# Fitting a nanobody to a LysM domain protein

How does a binder hold a surface that needs both hydrogen bonds and nonpolar cover? The site in question combined a strand with exposed backbone, a helix bearing leucine and alanine beside a histidine, and a loop presenting proline and phenylalanine. The polar groups would need partners to replace their water, while the nonpolar ones called for a matching shape.

Our target was a LysM peptidoglycan-binding domain-containing protein from Bacillaceae.

Target sequence: MERLYTHSIQPGDDYWILAQRYNTTVNHILALNPFVNPNHLYIGQQISIPISENITRQPEHCISQAEVDYRNDMRSLWEEHVAWTRMAIISLTFNLPDIEFVLKRLLLNATDMGKLQNQYSHLIYHGKLFKVI

Starting nanobody (VHH): QVQLQESGGGLVQAGGSLRLSCAASGSTSNILGTGWYRQAPGKEREQVAGIASDGLTAYADSVKGRFTISRDNDTVYLQMNSLKPEDTAVYYCAALLRSSDYDGYGTGYWGQGTQVTVSS

Modelled complex:
Amino acid sequence: MERLYTHSIQPGDDYWILAQRYNTTVNHILALNPFVNPNHLYIGQQISIPISENITRQPEHCISQAEVDYRNDMRSLWEEHVAWTRMAIISLTFNLPDIEFVLKRLLLNATDMGKLQNQYSHLIYHGKLFKVI
Amino acid sequence: QVQLQESGGGLVQAGGSLRLSCAASGSTSNILGTGWYRQAPGKEREQVAGIASDGLTAYADSVKGRFTISRDNDTVYLQMNSLKPEDTAVYYCAALLRSSDYDGYGTGYWGQGTQVTVSS
């Protein structure tokens, strides 16, 4: 079982950054905040985050859970990108009626990849990972 | 849509126990998480405990070790032991339902609330 920690939203926060900072998941933060819109967070807004009191210190030379999660999430987003790109090519080639929807979804995927990359650079800068990219 | 109905509140002496129930009806397969909240007179509503769809549970420091949240099908329970007068409040359950939109966030629903009174 976990402890409910109340976090006050700061500039640049979102659920991805908070999940990495507090070693939890976006889905758990969502489940604990049913009335918060994660796309319209405001500075000073109170968010409930599950944290474990039993977190053991990670070895200094091992990659963090945040790095593992970033790599997995980025891989998933790239797999989606390939799939939506293929669908866009098919829809364009055959002039299908879904072309506008497919293109919008592809653009959303690209935006999510950019957001994830920015979040990872922020975590590296403020965490114990030594690279800023 | 989901309807949430709380039950099990009442009057109890300090040190006693109560078990609250939050029965969900409607589109319950879309529930992503359920929680218990409380509001004492003159205070802001505060989160007491929550349970995610994968079974993760979390508790406020003020109730940790005394309260236990659990789920059985469409009913979420809050077992409240070692009750204190400070636990007196209206208790509400709330649930997050998955949105049908592709944007990936859901909609929250409140129950009607049940009064818990702990006498000294």

Numbering runs sequentially along each chain and follows no antibody scheme. All structures and binding outcomes here were computed, and none was checked by experiment.

In the starting model, the binder's Thr57 and Tyr59, in CDR2, paired backbone to backbone with the target strand. Binder Asp54 hydrogen-bonded to His28 on the target helix, while CDR3 and framework Trp110 met the loop around target Pro34 and Phe35. A script chose each swap and applied it to the best design so far, which we'll call the baseline.

## Ala52Trp

Ala52Trp, in CDR2, was predicted to impair binding severely. The alanine had only grazed target His28 and Ala31, and with tryptophan the nanobody could not be placed reliably. The space against the helix was probably too small for an indole ring. The starting design remained the baseline.

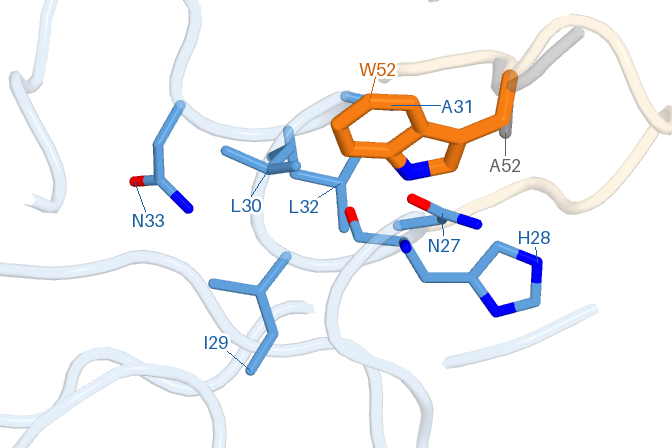
Ala52Trp is laid onto the earlier pose near target His28, Ala31 and Leu32, with the old side chain gray, the new one orange and target residues blue. Here and below, any dashes link polar atoms that lie close in one sampled model; the discussion ignores those that don't recur across predictions.

## Gly108Asp

In CDR3, Gly108Asp also brought a large loss in predicted binding and was dropped. The glycine's backbone had hydrogen-bonded to that of target Pro34, whereas the mutant gave no trustworthy complex. Aspartate may have hindered that close approach, since it added both bulk and charge beside a nonpolar stretch of loop.

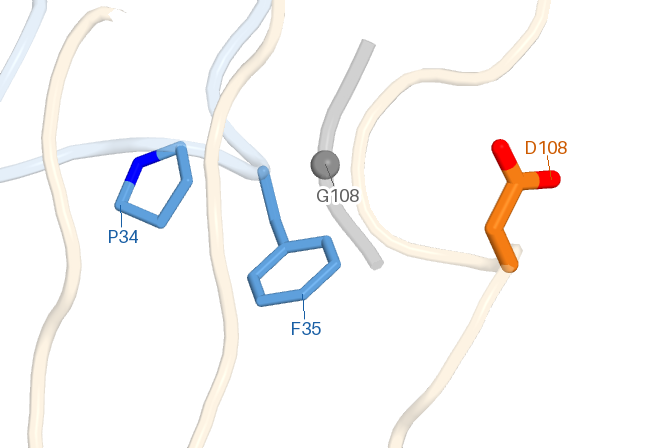
Gly108Asp is overlaid on the earlier pose beside target Pro34 and Phe35.

## Tyr59Ser

The CDR2 swap Tyr59Ser was predicted to improve binding, and this mutant became the baseline. Tyrosine had rested against target Met1 while making backbone hydrogen bonds to target Glu2 and Leu4. Serine kept those bonds and gave up the packing. Target Met1 also lost its contact with binder Lys64 and gained one with binder Thr57. One reading is that a smaller side chain let the paired strands settle together more comfortably.

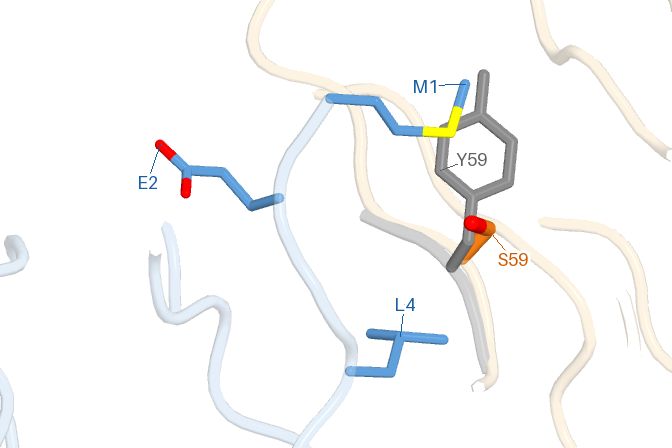
Tyr59Ser is shown with target Met1, Glu2 and Leu4.

## Tyr102Ile

Tyr102Ile, in CDR3, left predicted binding about the same and was not kept. Neither tyrosine nor isoleucine held a steady contact with the target, so in this baseline the ring apparently had little to lose.

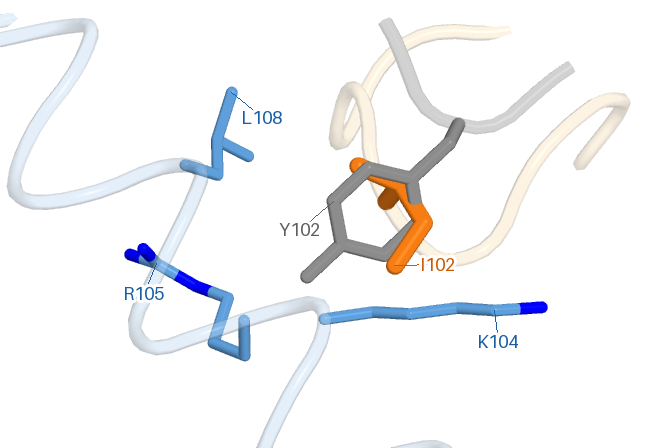
Tyr102Ile is shown with target Lys104, Arg105 and Leu108, the old binder laid onto the new pose.

## Leu96Tyr

Modelled binding hardly moved with Leu96Tyr, another CDR3 swap, and the baseline stood. Leucine had packed against target Leu30 and Pro34. Tyrosine kept both and reached target Ala31 as well. Notice that touching more of the target did not by itself make a better design.

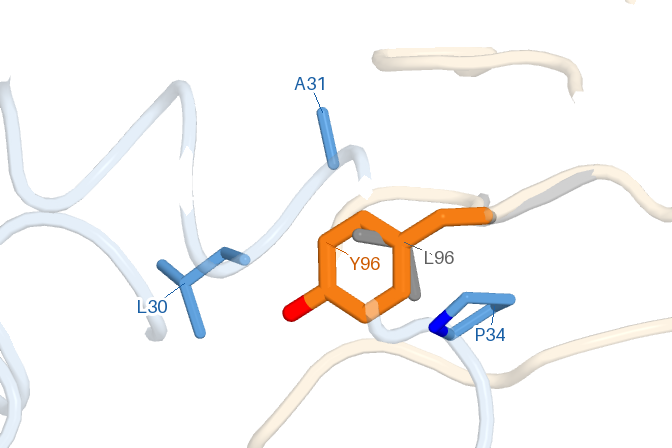
Leu96Tyr appears beside target Leu30, Ala31 and Pro34, with the old binder overlaid on the new pose.

## Arg98Glu

Reversing a CDR3 charge with Arg98Glu made no appreciable difference to predicted binding. Arginine had no lasting partner on the target, while glutamate formed a hydrogen bond to target His126, outside the main site. Such a peripheral bond may do little more than replace one with water. Arginine stayed.

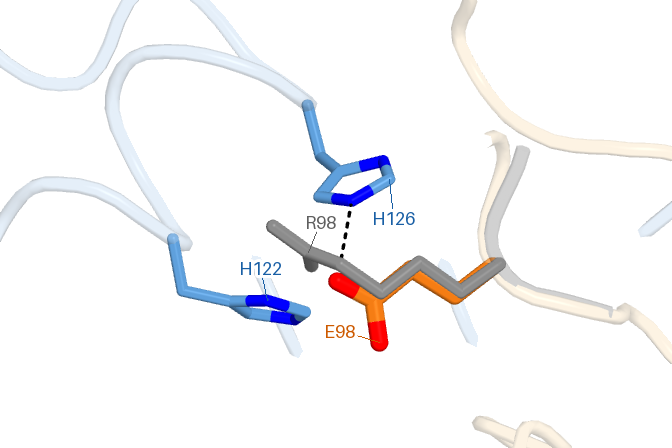
Arg98Glu is drawn with target His122 and His126, the old binder placed on the new pose.

## Tyr109Phe

At the end of CDR3, Tyr109Phe was predicted to be neutral for binding and was set aside. Either ring merely brushed target Phe35, which suggests that the tyrosine hydroxyl contributed little at the interface.

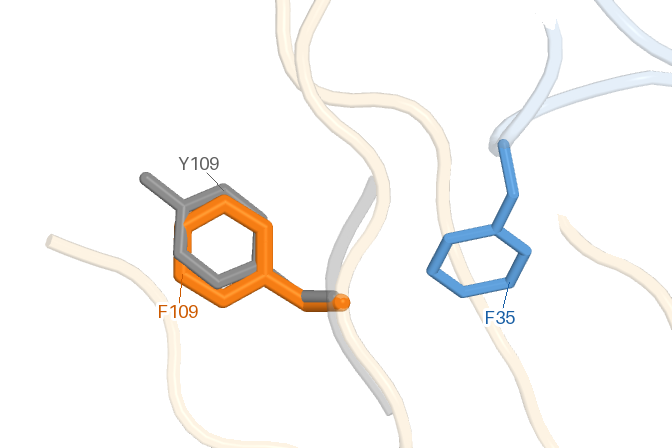
Tyr109Phe is shown next to target Phe35.

## Ala94Ile

Ala94Ile, at the base of CDR3, was predicted to impair binding greatly, so alanine was retained. Its methyl group had sat against target Phe35, and isoleucine touched both that ring and target Pro34. Those contacts alone don't explain the loss. Possibly the branched side chain crowded the place where the target's phenylalanine met binder Trp110.

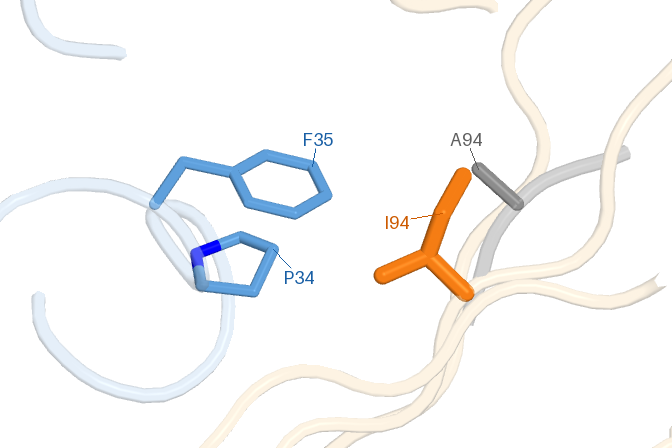
Ala94Ile is shown with target Pro34 and Phe35.

## Ser59Asp

Back in CDR2, Ser59Asp left expected binding essentially unchanged, and serine carried on. Aspartate preserved the backbone bonds to target Glu2 and Leu4 and restored a contact with target Met1. Losing that contact was therefore unlikely to be why serine had helped. Two short polar residues did about equally well, pointing instead to removal of the bulky ring.

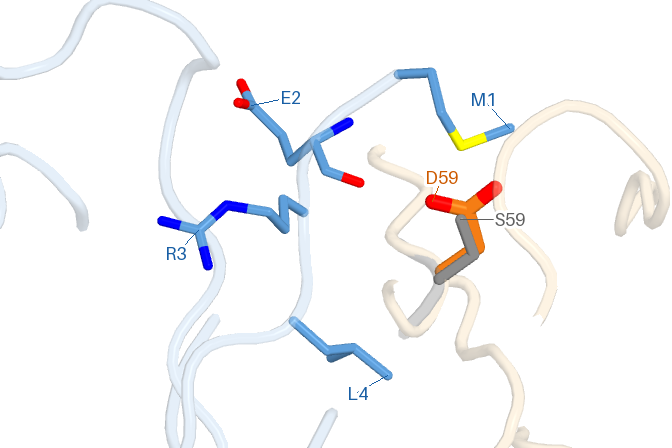
Ser59Asp appears alongside target Met1, Glu2, Arg3 and Leu4.

## Arg98Leu

The CDR3 mutant Arg98Leu was predicted to bind about as well as the baseline and was not adopted. Neither side chain engaged the target consistently. Elsewhere, the binder's Leu32, in CDR1, gained packing against target Leu30 and Ala31, and binder Asp103 gained a backbone hydrogen bond to target Asn39. These additions brought no net benefit, for reasons the contacts don't reveal.

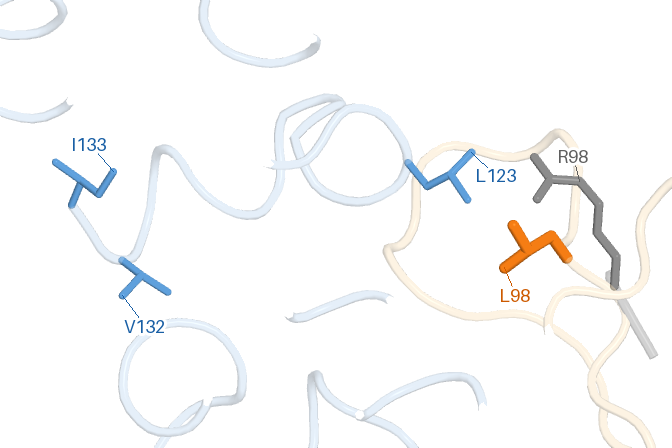
Arg98Leu is drawn with target Leu123, Val132 and Ile133.

## Ala58Arg

Predicted binding fell sharply with Ala58Arg, in CDR2, and the swap was discarded. Alanine had nestled against target Glu2 and Leu4, between the two binder residues that paired with the strand. With arginine, no dependable binding arrangement emerged. You might have expected a salt bridge to the glutamate, but the long side chain probably lacked room there.

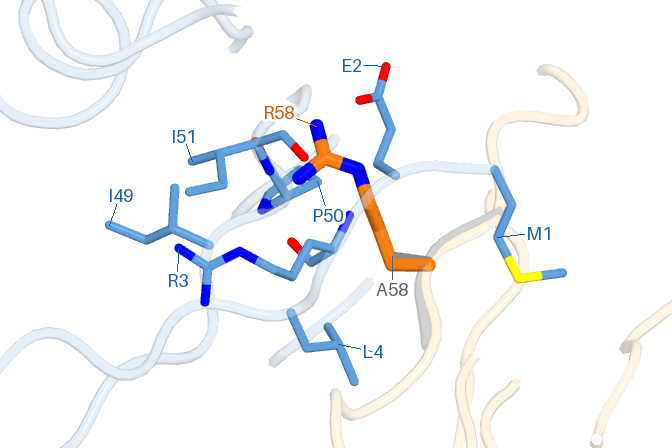
Ala58Arg is superimposed on the earlier pose near target Glu2, Leu4 and Pro50.

## Thr57Asp

Next door, Thr57Asp had little effect on computed binding, leaving the baseline in place. Both residues lay against target Met1 and made a backbone hydrogen bond with target Glu2. A bond between main chains can survive a change of side chain, which plausibly explains the tolerance.

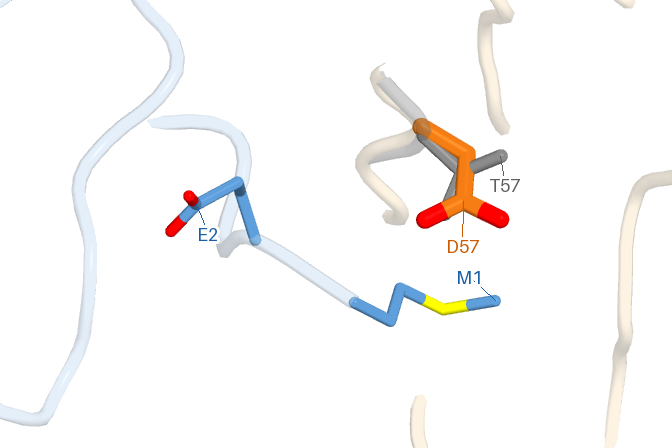
Thr57Asp is shown with target Met1 and Glu2, the old binder laid onto the new pose.

## Gly108Phe

Gly108Phe was predicted to impair binding drastically and was rejected. In this baseline the CDR3 glycine made only light contact with target Pro34 and Phe35, and the mutant could not be positioned with any confidence. An aromatic residue had now fared as poorly as a charged one, suggesting a need for glycine's tiny size or its backbone freedom.

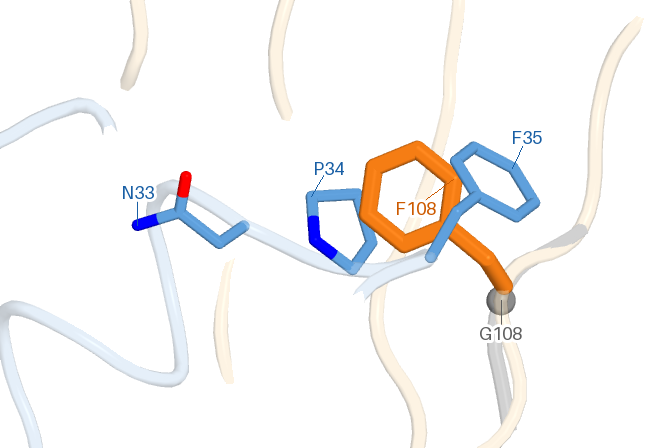
Gly108Phe is overlaid on the earlier pose beside target Asn33, Pro34 and Phe35.

## Ala58Trp

With Ala58Trp, in CDR2, modelled binding was impaired, and alanine again stayed. Tryptophan kept the contact with target Glu2 but exchanged target Leu4 for Ala31 and Leu32 on the target helix. Binder Gln47 lost its hydrogen bond to target Ser48, and binder Leu56 came away from target Pro50. As with arginine, bulk seems the likely problem, here disturbing the neighbours' fit.

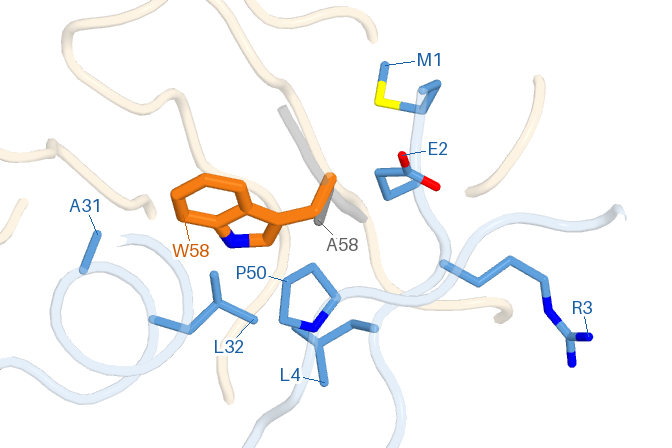
Ala58Trp appears among target Glu2, Leu4, Ala31, Leu32 and Pro50.

## Ala52Val

Ala52Val was predicted to improve binding, and it joined Tyr59Ser in the baseline. Where this CDR2 alanine had skimmed target His28 and Ala31, valine packed against both and against target Leu32. Binder Asp54 stopped packing against the histidine. Recalling tryptophan at this position, we can infer a small gap over the helix, with room for two more methyl groups but not for a double ring.

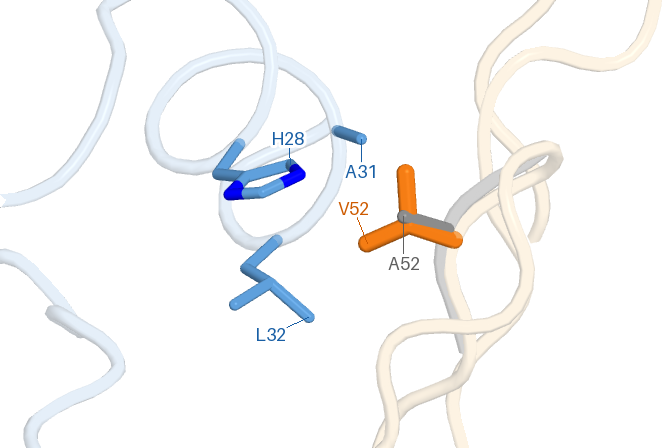
Ala52Val is shown with target His28, Ala31 and Leu32.

## Leu96Gly

Removing a CDR3 side chain with Leu96Gly improved predicted binding, and the swap was carried forward. Leucine had covered target Leu30 and Pro34, whereas glycine scarcely reached the proline. However, binder Leu32 now packed against target Leu30 and Ala31, and binder Tyr102 also reached target Leu30.

Glycine may have given the loops the room or flexibility to close around the helix. That reading needs caution: the larger tyrosine had been no worse than leucine, and the same binder Leu32 contacts had appeared with Arg98Leu without benefit.

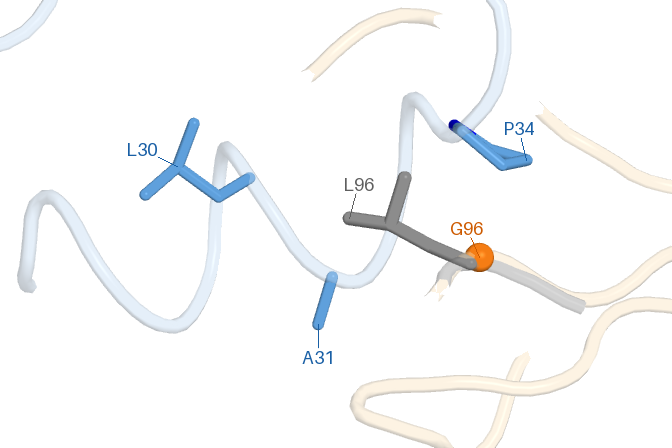
Leu96Gly is drawn beside target Leu30, Ala31 and Pro34.

## Tyr102Leu

Tyr102Leu produced no clear change in predicted binding, so tyrosine remained. By now this CDR3 ring lay against target Leu30, Pro38 and Asn39. Leucine held the latter two and lost the first, suggesting that an aliphatic side chain could supply most of the useful packing.

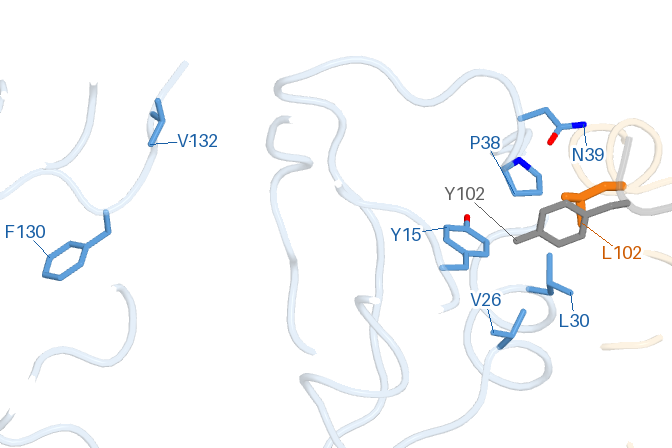
Tyr102Leu is shown with target residues including Leu30, Pro38 and Asn39.

## Ala52Val/Tyr59Ser/Leu96Gly

The best design overall carried Ala52Val/Tyr59Ser/Leu96Gly. It was predicted to bind far better than the starting nanobody, and its interface was modelled with confidence.

Final sequence: QVQLQESGGGLVQAGGSLRLSCAASGSTSNILGTGWYRQAPGKEREQVAGIVSDGLTASADSVKGRFTISRDNDTVYLQMNSLKPEDTAVYYCAAGLRSSDYDGYGTGYWGQGTQVTVSS

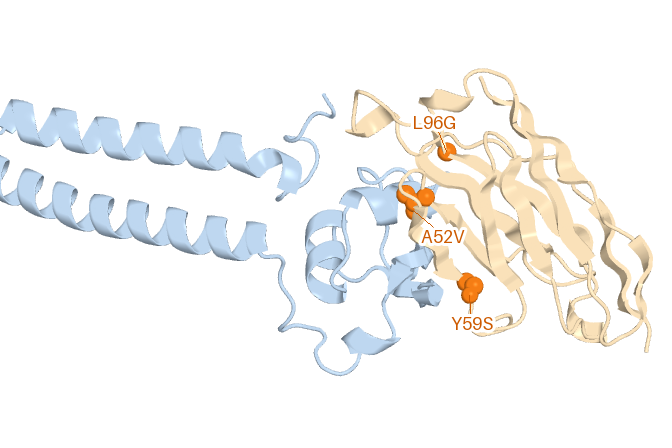
The whole final complex is shown with the target pale blue, the binder pale orange and the side chains changed by Ala52Val/Tyr59Ser/Leu96Gly as orange spheres.

## What this target wants from a binder

Along the target strand, the predictions favored backbone pairing from binder positions 57 and 59. Threonine or aspartate served at 57 and a short polar residue at 59, with a small alanine between them. Around this pairing, binder Leu56 packed against target Glu2, His28 and Pro50, and binder Gln47 hydrogen-bonded to target Leu32 and Ser48. Binder Asp61 and Lys64 formed salt bridges with target Arg3 and Glu53, respectively, though none of these surrounding residues was varied.

Over the helix, the models favored a modest nonpolar side chain, valine, at binder position 52, and glycine at 96, with binder Leu32 and Tyr102 covering target Leu30. At the target's Pro34 and Phe35, they favored keeping binder Ala94 and Gly108 small, alongside Trp110. Binder Tyr102, Asp103 and Tyr105 met the rest of that loop.

The swaps to avoid, by these predictions, put tryptophan at binder position 52, arginine or tryptophan at 58, isoleucine at 94, or aspartate or phenylalanine at 108. Those tried at 98, 102 and 109 mattered little. Extra contacts alone were a poor guide, and the predictions mostly favored compact side chains where the two proteins came closest.